A cysteine, set in a loop between a tyrosine and a proline, marks the site considered here on the archaeal sulfurtransferase TusA. The helices beside this loop add a hydrophobic patch and several charged side chains.

The target sequence is: MSSNPDDNMKSSMKTIDVRGLYCPEPVFRTKIEIERMTKGDLLKVVSDDPDSEEDISRWVNRNGHELLSLNKSNKDLEFTIKKAK

The starting design, a helical minibinder of 93 residues, is: SVREKMENVLKELKIVYKALKKIYKKLKKKGNKTPLEEKIEKILKEQLKIAAKTMKELKEVIKRGGTYKDYLEYLDFLVWYKVLLNRVRRRLQ

The two are predicted to dock like this:
């Protein structure tokens, strides 16, 4: 019948790896990258700094962007952020 | 005024810078550092360079007559450096 709908969706998604970096660097790297993106684009951020959960989430909310998910695996925090502005 | 706001940011950033530098110097001289202490020393070495450059840039912006947008950008930098200082102090007790 119909094919898998995932075949027709192409979202611009970029990934930055900020593991090994600590406050304030993970937030600054996230900010810089989102400022280069287009509204609606997705950014994946990988951090192993426990403080990033609070820092990145706070920055995303304060700036009106959307935190779609936060996955935790071992020490890694994987944020998926949608640029909303 | 915007000039006064930016001068206050510079003043506060110098205070935070000096506090971080004092911690860095203590770590640099310490023998038998823990892995956390070694990590913090490396972070502070990098961040002190960035903060010094930023303070120099802010002085030039104030001289030229910076905008309210400039003030907000440097205020944001100050806020995050205060966060860094508080976390470093907490982790090193």
């Amino acid at each position: 019948m119909s094919s898998n709908p995932d075949d027709n969706m192409k979202s611009s998604m970029k990934t930055i790896d900020v593991r090994g970096l600590y406050c304030p660097e993970p937030v600054f790297r996230t900010k810089i990258e989102i400022e280069r993106m287009t509204k609606g684009d997705l950014l994946k951020v990988v951090s192993d700094d426990p403080d990033s959960e609070e820092d990145i989430s706070r920055w995303v909310n304060r700036n009106g962007h959307e935190l779609l998910s936060l996955n935790k695996s071992n020490k890694d925090l994987e944020f998926t952020i949608k640029k909303a502005k | 005024s915007v000039r006064e706001k930016m001068e206050n940011v510079l003043k506060e950033l110098k205070i935070v810078y000096k506090a971080l530098k004092k911690i860095y110097k203590k770590l640099k001289k310490k023998g038998n550092k823990t892995p956390l202490e070694e990590k913090i020393e490396k972070i502070l070495k990098e961040q002190l360079k960035i903060a010094a450059k930023t303070m120099k840039e802010l002085k030039e912006v104030i001289k030229r007559g910076g905008t309210y947008k400039d003030y907000l950008e440097y205020l944001d930098f100050l806020v995050w450096y205060k966060v860094l200082l508080n976390r470093v102090r907490r982790r090193l007790q």

The binder's second helix lies against target Tyr22, Pro24 and Glu25, while its third runs from target Lys31 past Phe28 and Cys23 to Asp51. All structures and binding changes described here are computational predictions rather than experimental observations. Each variant is made from, and compared with, the best design so far, called the parent.

## Trp80His

Trp80, in the binder's third helix, rests against target Pro24, Val27, Phe28 and Asp55. With Trp80His, predicted affinity decreases relative to the parent. The variant has no reliably modelled pose, but the smaller, more polar histidine presumably covers this mostly hydrophobic patch less well. Trp80 is retained.

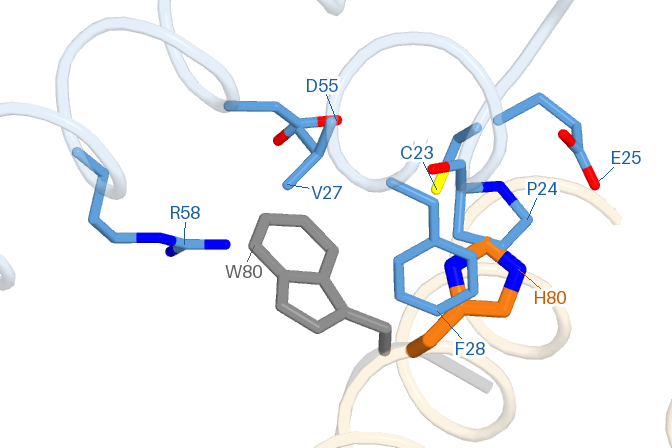
Trp80His laid onto the parent's pose, with the old side chain in gray, the new one in orange and target residues, including Pro24, Val27, Phe28 and Asp55, in blue. The close-ups each come from a single predicted structure, whose polar contacts are dashed; the description keeps to bonds found in a majority of the models.

## Ile43Asn + Ile50Ala

In the binder's second helix, Ile43 contacts target Tyr22, and Ile50 only grazes target Glu25. Once Ile43Asn + Ile50Ala is introduced, the predicted interaction strengthens greatly. Asn43 keeps the Tyr22 contact and adds a hydrogen bond to the backbone of target Cys23, while Ala50 makes no lasting contact. The new bond is a plausible cause, although neither mutation is tested alone. This variant becomes the parent.

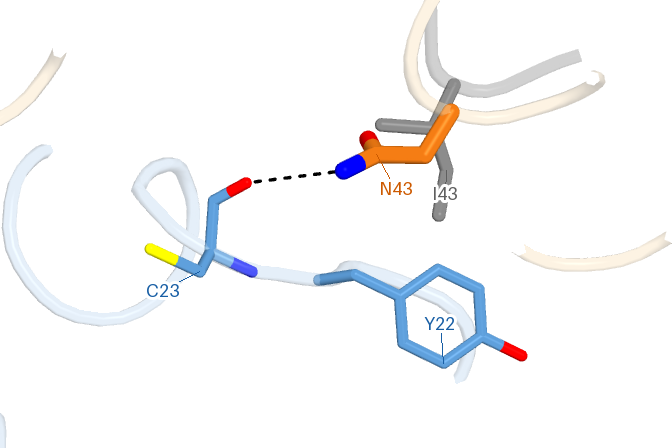
Ile43Asn beside target Tyr22 and Cys23.

## Leu84Phe

Leu84, in the third helix, lies against target Cys23. The binder with Leu84Phe is expected to bind far less avidly than the parent. It cannot be placed on the target with confidence, perhaps because a rigid aromatic ring is too bulky for the space beside the loop. Leucine stays.

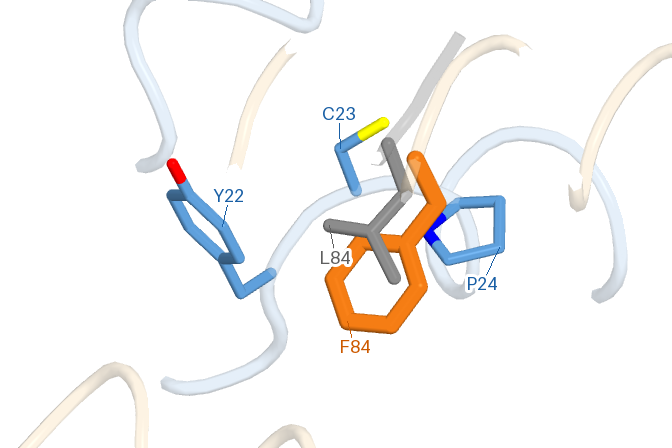
Leu84Phe with target Tyr22, Cys23 and Pro24.

## Arg87Glu

One turn farther along, binder Arg87 leans on target Asp51 and forms salt bridges with Asp51, Glu54 and Asp55. Carrying Arg87Glu, the binder is predicted to underperform the parent by a wide margin. No dependable pose emerges. The charge reversal probably replaces attraction to this acidic cluster with repulsion, and it is not kept.

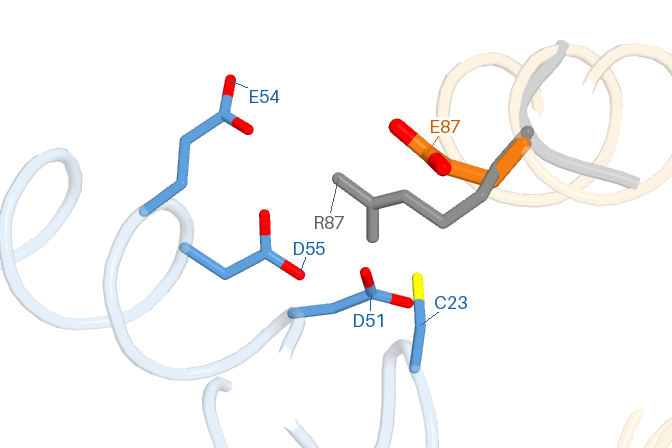
Arg87Glu overlaid on the parent's pose, near target Asp51, Glu54 and Asp55.

## Arg87Trp

Tryptophan next replaces the same salt-bridging arginine. The Arg87Trp variant binds the target much worse, according to the prediction, and its placement is uncertain. A large neutral ring apparently cannot stand in for a flexible, positively charged side chain among carboxylates. The parent is unchanged.

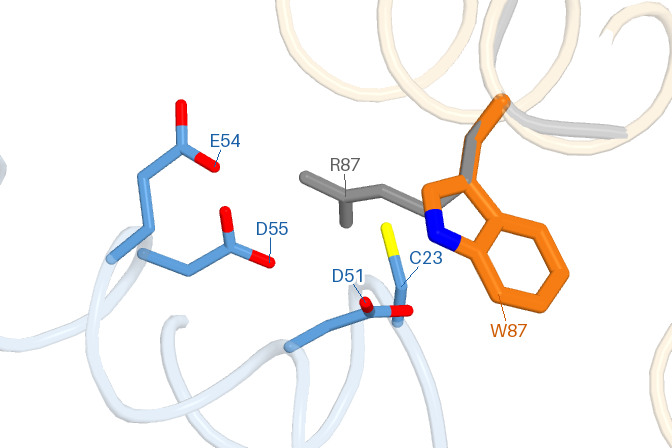
Arg87Trp superposed on the parent's pose, with target Cys23, Asp51, Glu54 and Asp55.

## Arg87Met

Arg87Met puts a long, flexible, uncharged side chain where arginine meets the target's acidic cluster. Computed affinity falls far below that of the parent, and the model settles on no convincing complex. Together with the glutamate and tryptophan results, this suggests that the position depends on arginine's charge and hydrogen bonding. Arg87 remains.

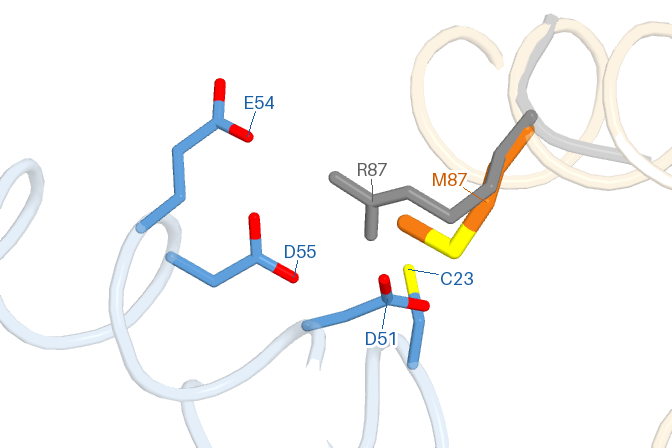
Arg87Met laid onto the parent's pose beside target Asp51, Glu54 and Asp55.

## Tyr17His

Tyr17 belongs to the binder's first helix and has no persistent contact with the target. Once Tyr17His is introduced, the modelled interaction weakens sharply, and no trustworthy pose is found. Interface contacts do not explain this result. The tyrosine, which is kept, may help to support the binder's own fold.

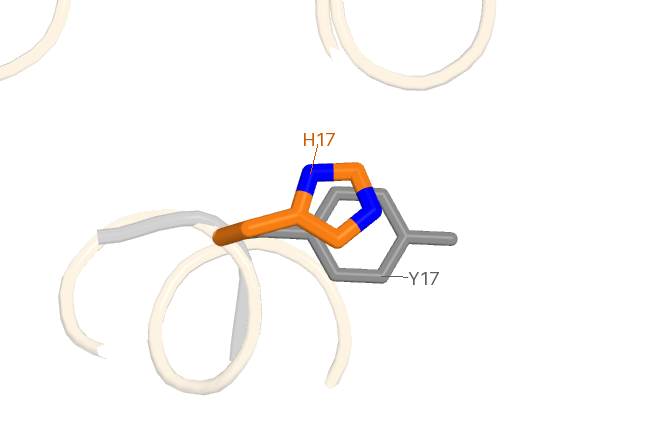
Tyr17His, with no target residue near enough to be drawn.

## Lys39Arg + Leu84Phe

Binder Lys39, in the second helix, touches target Tyr22, and binder Leu84 touches the adjacent Cys23. With Lys39Arg + Leu84Phe, the binder is expected to hold the target much less avidly than the parent does. Its pose is unresolved. Leu84Phe alone gives a large predicted loss and could account for this one, so little can be inferred about Lys39Arg. Neither is carried forward.

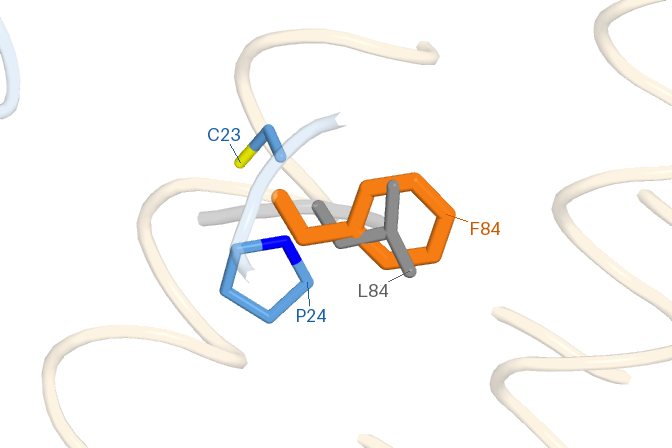
The Leu84Phe mutation of this pair, with target Cys23 and Pro24.

## Gln47Met

Gln47, in the binder's second helix, sits against target Pro24 and hydrogen-bonds to Glu25. Assessed with Gln47Met, the binder underperforms the parent in the prediction. Met47 touches both residues but makes no hydrogen bond. Elsewhere, binder Trp80 and Leu84 gain contact with target Pro24, and binder Arg87 with target Cys23. The added packing seems not to repay the lost polar interaction, and glutamine stays.

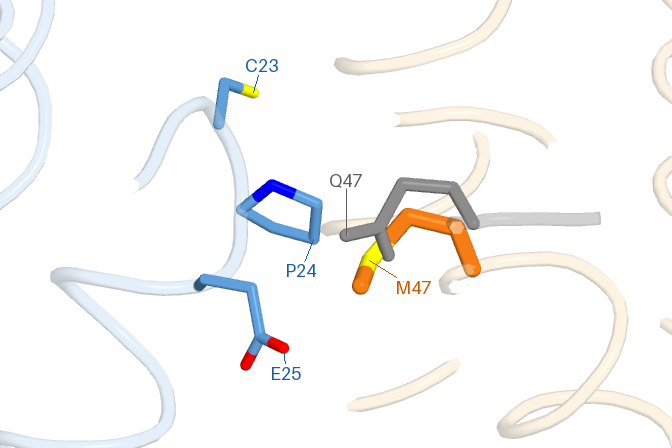
Gln47Met next to target Cys23, Pro24 and Glu25.

## Gln47Arg

Arginine now takes the place of the glutamine facing target Pro24 and Glu25. The Gln47Arg variant is predicted to bind far worse and is set aside. Arg47 contacts both residues and forms a salt bridge with Glu25, while binder Ile40 gains contact with target Tyr22, and binder Trp80 and Leu84 with Pro24. However, binder Asn43 loses its hydrogen bond to the Cys23 backbone. The longer side chain may shift the helix against the loop, at a cost that exceeds the value of the salt bridge.

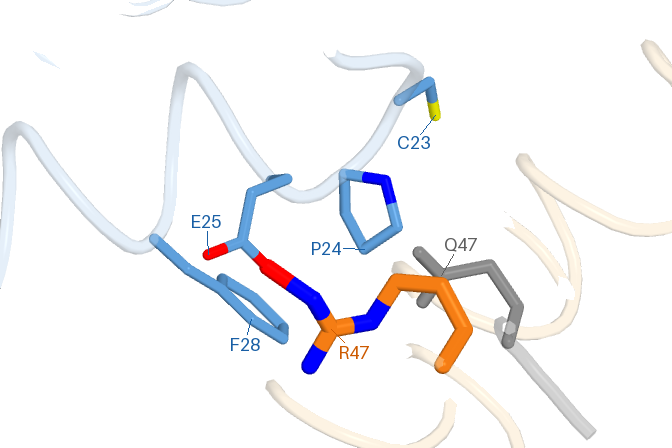
Gln47Arg among target Cys23, Pro24, Glu25 and Phe28.

## Asn43Tyr

Binder Asn43 contacts target Tyr22 and hydrogen-bonds to the backbone of Cys23. With Asn43Tyr, predicted affinity drops steeply relative to the parent. No pose can be assigned with confidence, but tyrosine is probably too large to reproduce the short amide's close approach to the loop. Asparagine is retained.

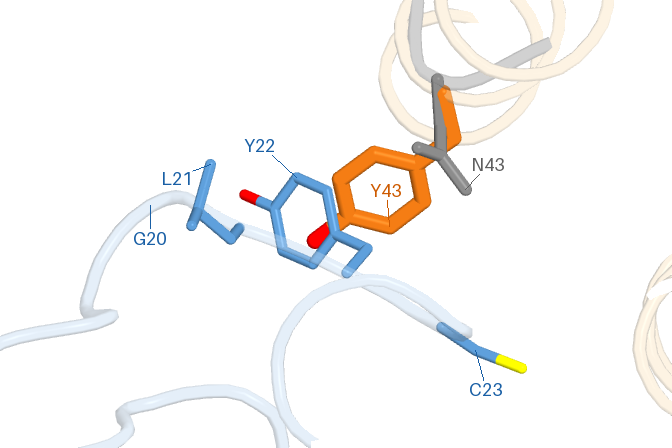
Asn43Tyr overlaid on the parent's pose, alongside target Gly20, Leu21, Tyr22 and Cys23.

## Asn43Thr + Glu73Arg

This pair alters binder Asn43, at target Tyr22 and Cys23, and third-helix Glu73, which in this parent only brushes target Lys31. Once Asn43Thr + Glu73Arg is introduced, the computed interaction weakens greatly. Thr43 still touches Tyr22, now joined by binder Ile40, but the backbone hydrogen bond is gone, and Arg73 finds no stable partner. The missing bond may be responsible, as may a positive charge near Lys31, and the two cannot be separated. Both mutations are dropped.

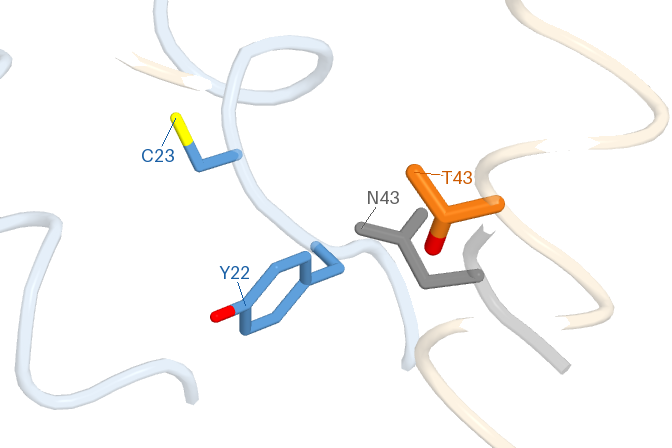
Asn43Thr with target Tyr22 and Cys23.

## Gln47Leu

Gln47Leu removes the binder amide that lies on target Pro24 and bonds to Glu25. This binder is expected to bind much less avidly than the parent, and it lacks a well-defined pose. Leucine is branched and offers Glu25 no hydrogen bond. Since methionine and arginine also rank lower, the position appears to need both the polarity and the dimensions of glutamine, which stays.

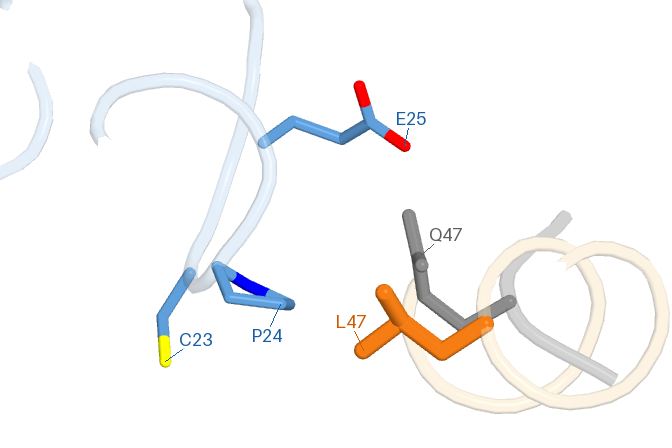
Gln47Leu facing target Cys23, Pro24 and Glu25.

## Phe77Trp + Arg87Asn

In the binder's third helix, Phe77 lies against target Phe28, and Arg87 pairs with target Asp51, Glu54 and Asp55. With Phe77Trp + Arg87Asn, the binder is predicted to fall far short of the parent. No reliable complex is obtained. A short, neutral asparagine at position 87 could suffice to explain this, given the other replacements there, so the effect of Phe77Trp remains unknown. The parent stands.

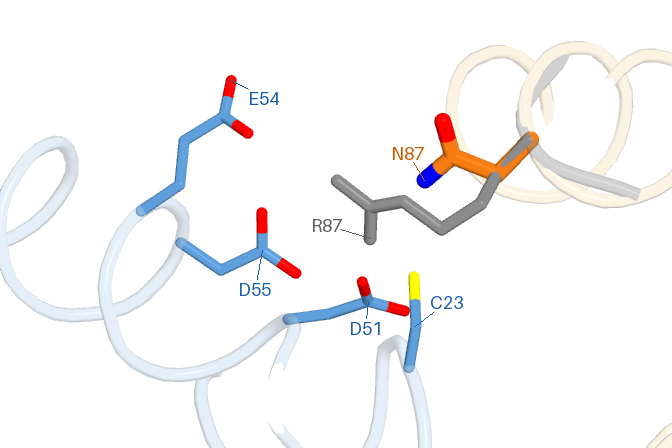
Arg87Asn superposed on the parent's pose, near target Asp51, Glu54 and Asp55.

## Glu46Arg

Glu46, in the binder's second helix, makes no sustained contact with the target. The Glu46Arg variant binds better than the parent, by the model's estimate. Arg46 lies along target Glu25 and forms a salt bridge with it, although it also approaches the like-charged target Arg29. The attraction apparently outweighs that repulsion, and from this position arginine can reach Glu25 while binder Gln47 is preserved. This variant becomes the parent.

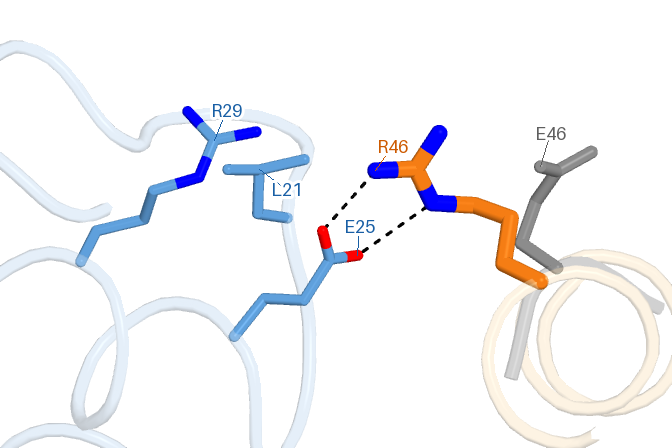
Glu46Arg with target Leu21, Glu25 and Arg29.

## Asp76Phe + Leu84Thr

On the binder's third helix, Asp76 forms a salt bridge with target Lys31, and Leu84 contacts target Cys23. With Asp76Phe + Leu84Thr, predicted affinity decreases greatly. Phe76 contacts target Val27, Phe28, Lys31 and Trp59, and binder Thr84 and Gln47 hydrogen-bond to the Cys23 backbone. Binder Asn43 loses its own bond to that backbone, however, and binder Arg46 no longer pairs with Glu25 or approaches Arg29. The new contacts seem a poor exchange for the lost polar interactions, including the Lys31 bridge, though neither mutation can be singled out. Neither is kept.

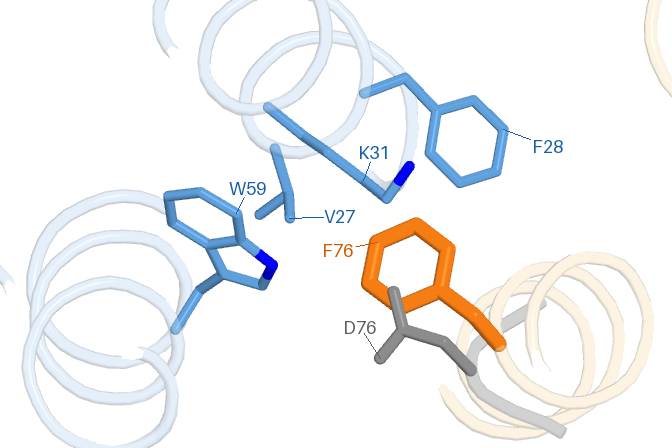
Asp76Phe amid target Val27, Phe28, Lys31 and Trp59.

## Leu84Lys + Arg87Met

Binder Leu84 meets target Cys23, and binder Arg87 engages the acidic cluster. Once Leu84Lys + Arg87Met is introduced, the predicted interaction becomes far weaker, with no credible pose. Arg87Met alone is very costly in an earlier parent, and a positive charge one turn away does not appear to compensate. The pair is discarded.

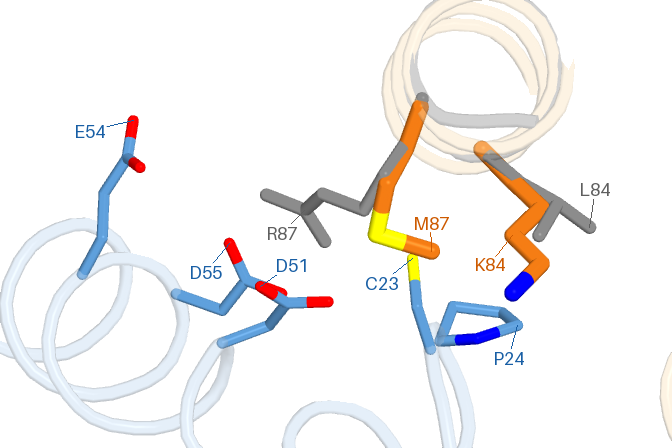
Leu84Lys + Arg87Met laid onto the parent's pose, with target Cys23, Pro24, Asp51, Glu54 and Asp55.

## Glu73Trp

In the current parent, binder Glu73 forms a salt bridge with target Lys31 but lies near the like-charged Glu35. The binder with Glu73Trp is expected to bind far more avidly than the parent. Trp73 spreads over target Lys31, Ile32 and Glu35, and its backbone hydrogen-bonds to Lys31. Binder Asp76 and Phe77 gain packing against Lys31, and Asp76 adds a hydrogen bond to target Trp59. Meanwhile, binder Asn43 loses contact with Tyr22, and binder Arg87 its bridge to Glu54. Broader packing and relief of repulsion probably outweigh these losses, and the mutation is kept.

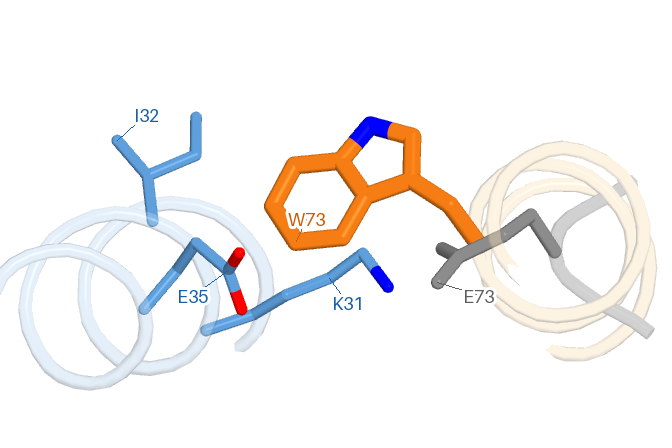
Glu73Trp against target Lys31, Ile32 and Glu35.

## The resulting design and the preferences of the site

The best design overall carries Ile43Asn + Glu46Arg + Ile50Ala + Glu73Trp. It is predicted to bind far better than the starting design, and its interface is modelled with confidence.

Its sequence is: SVREKMENVLKELKIVYKALKKIYKKLKKKGNKTPLEEKIEKNLKRQLKAAAKTMKELKEVIKRGGTYKDYLWYLDFLVWYKVLLNRVRRRLQ

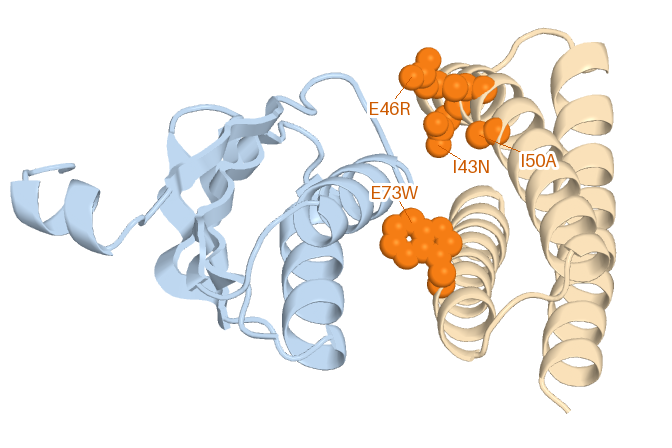
The whole final complex, with the target in pale blue, the binder in pale orange and the side chains that differ from the start as orange spheres.

Along the target's cysteine loop and the adjoining Glu25, the predictions favor polar side chains of well-matched length. Binder Asn43 bonds to the Cys23 backbone, Gln47 bonds to Glu25, and Arg46 supplies a complementary charge. Leucine at binder position 84 suits the surface of Cys23 and Pro24.

Over the target helix spanning Val27 to Glu35, they favor large aromatic residues: binder Trp80 on Val27 and Phe28, and Trp73 across Lys31, Ile32 and Glu35. Binder Phe77 and Tyr81 also cover Phe28, and Asp76 pairs with Lys31, although no variant isolates their contributions. At target Asp51 and Asp55, arginine at binder position 87 is preferred to every alternative tried, with binder Arg91 also bridging to Asp51.

The predictions argue against removing the binder's positive charge at 87, shrinking Trp80 to histidine, placing aromatic rings at 43 or 84, or exchanging Gln47 for a hydrophobic or longer charged residue. They also favor keeping Tyr17, away from the interface. Additional contacts are not enough in themselves, since every variant that gains some while losing the hydrogen bond from position 43 to the target backbone ranks far below its parent.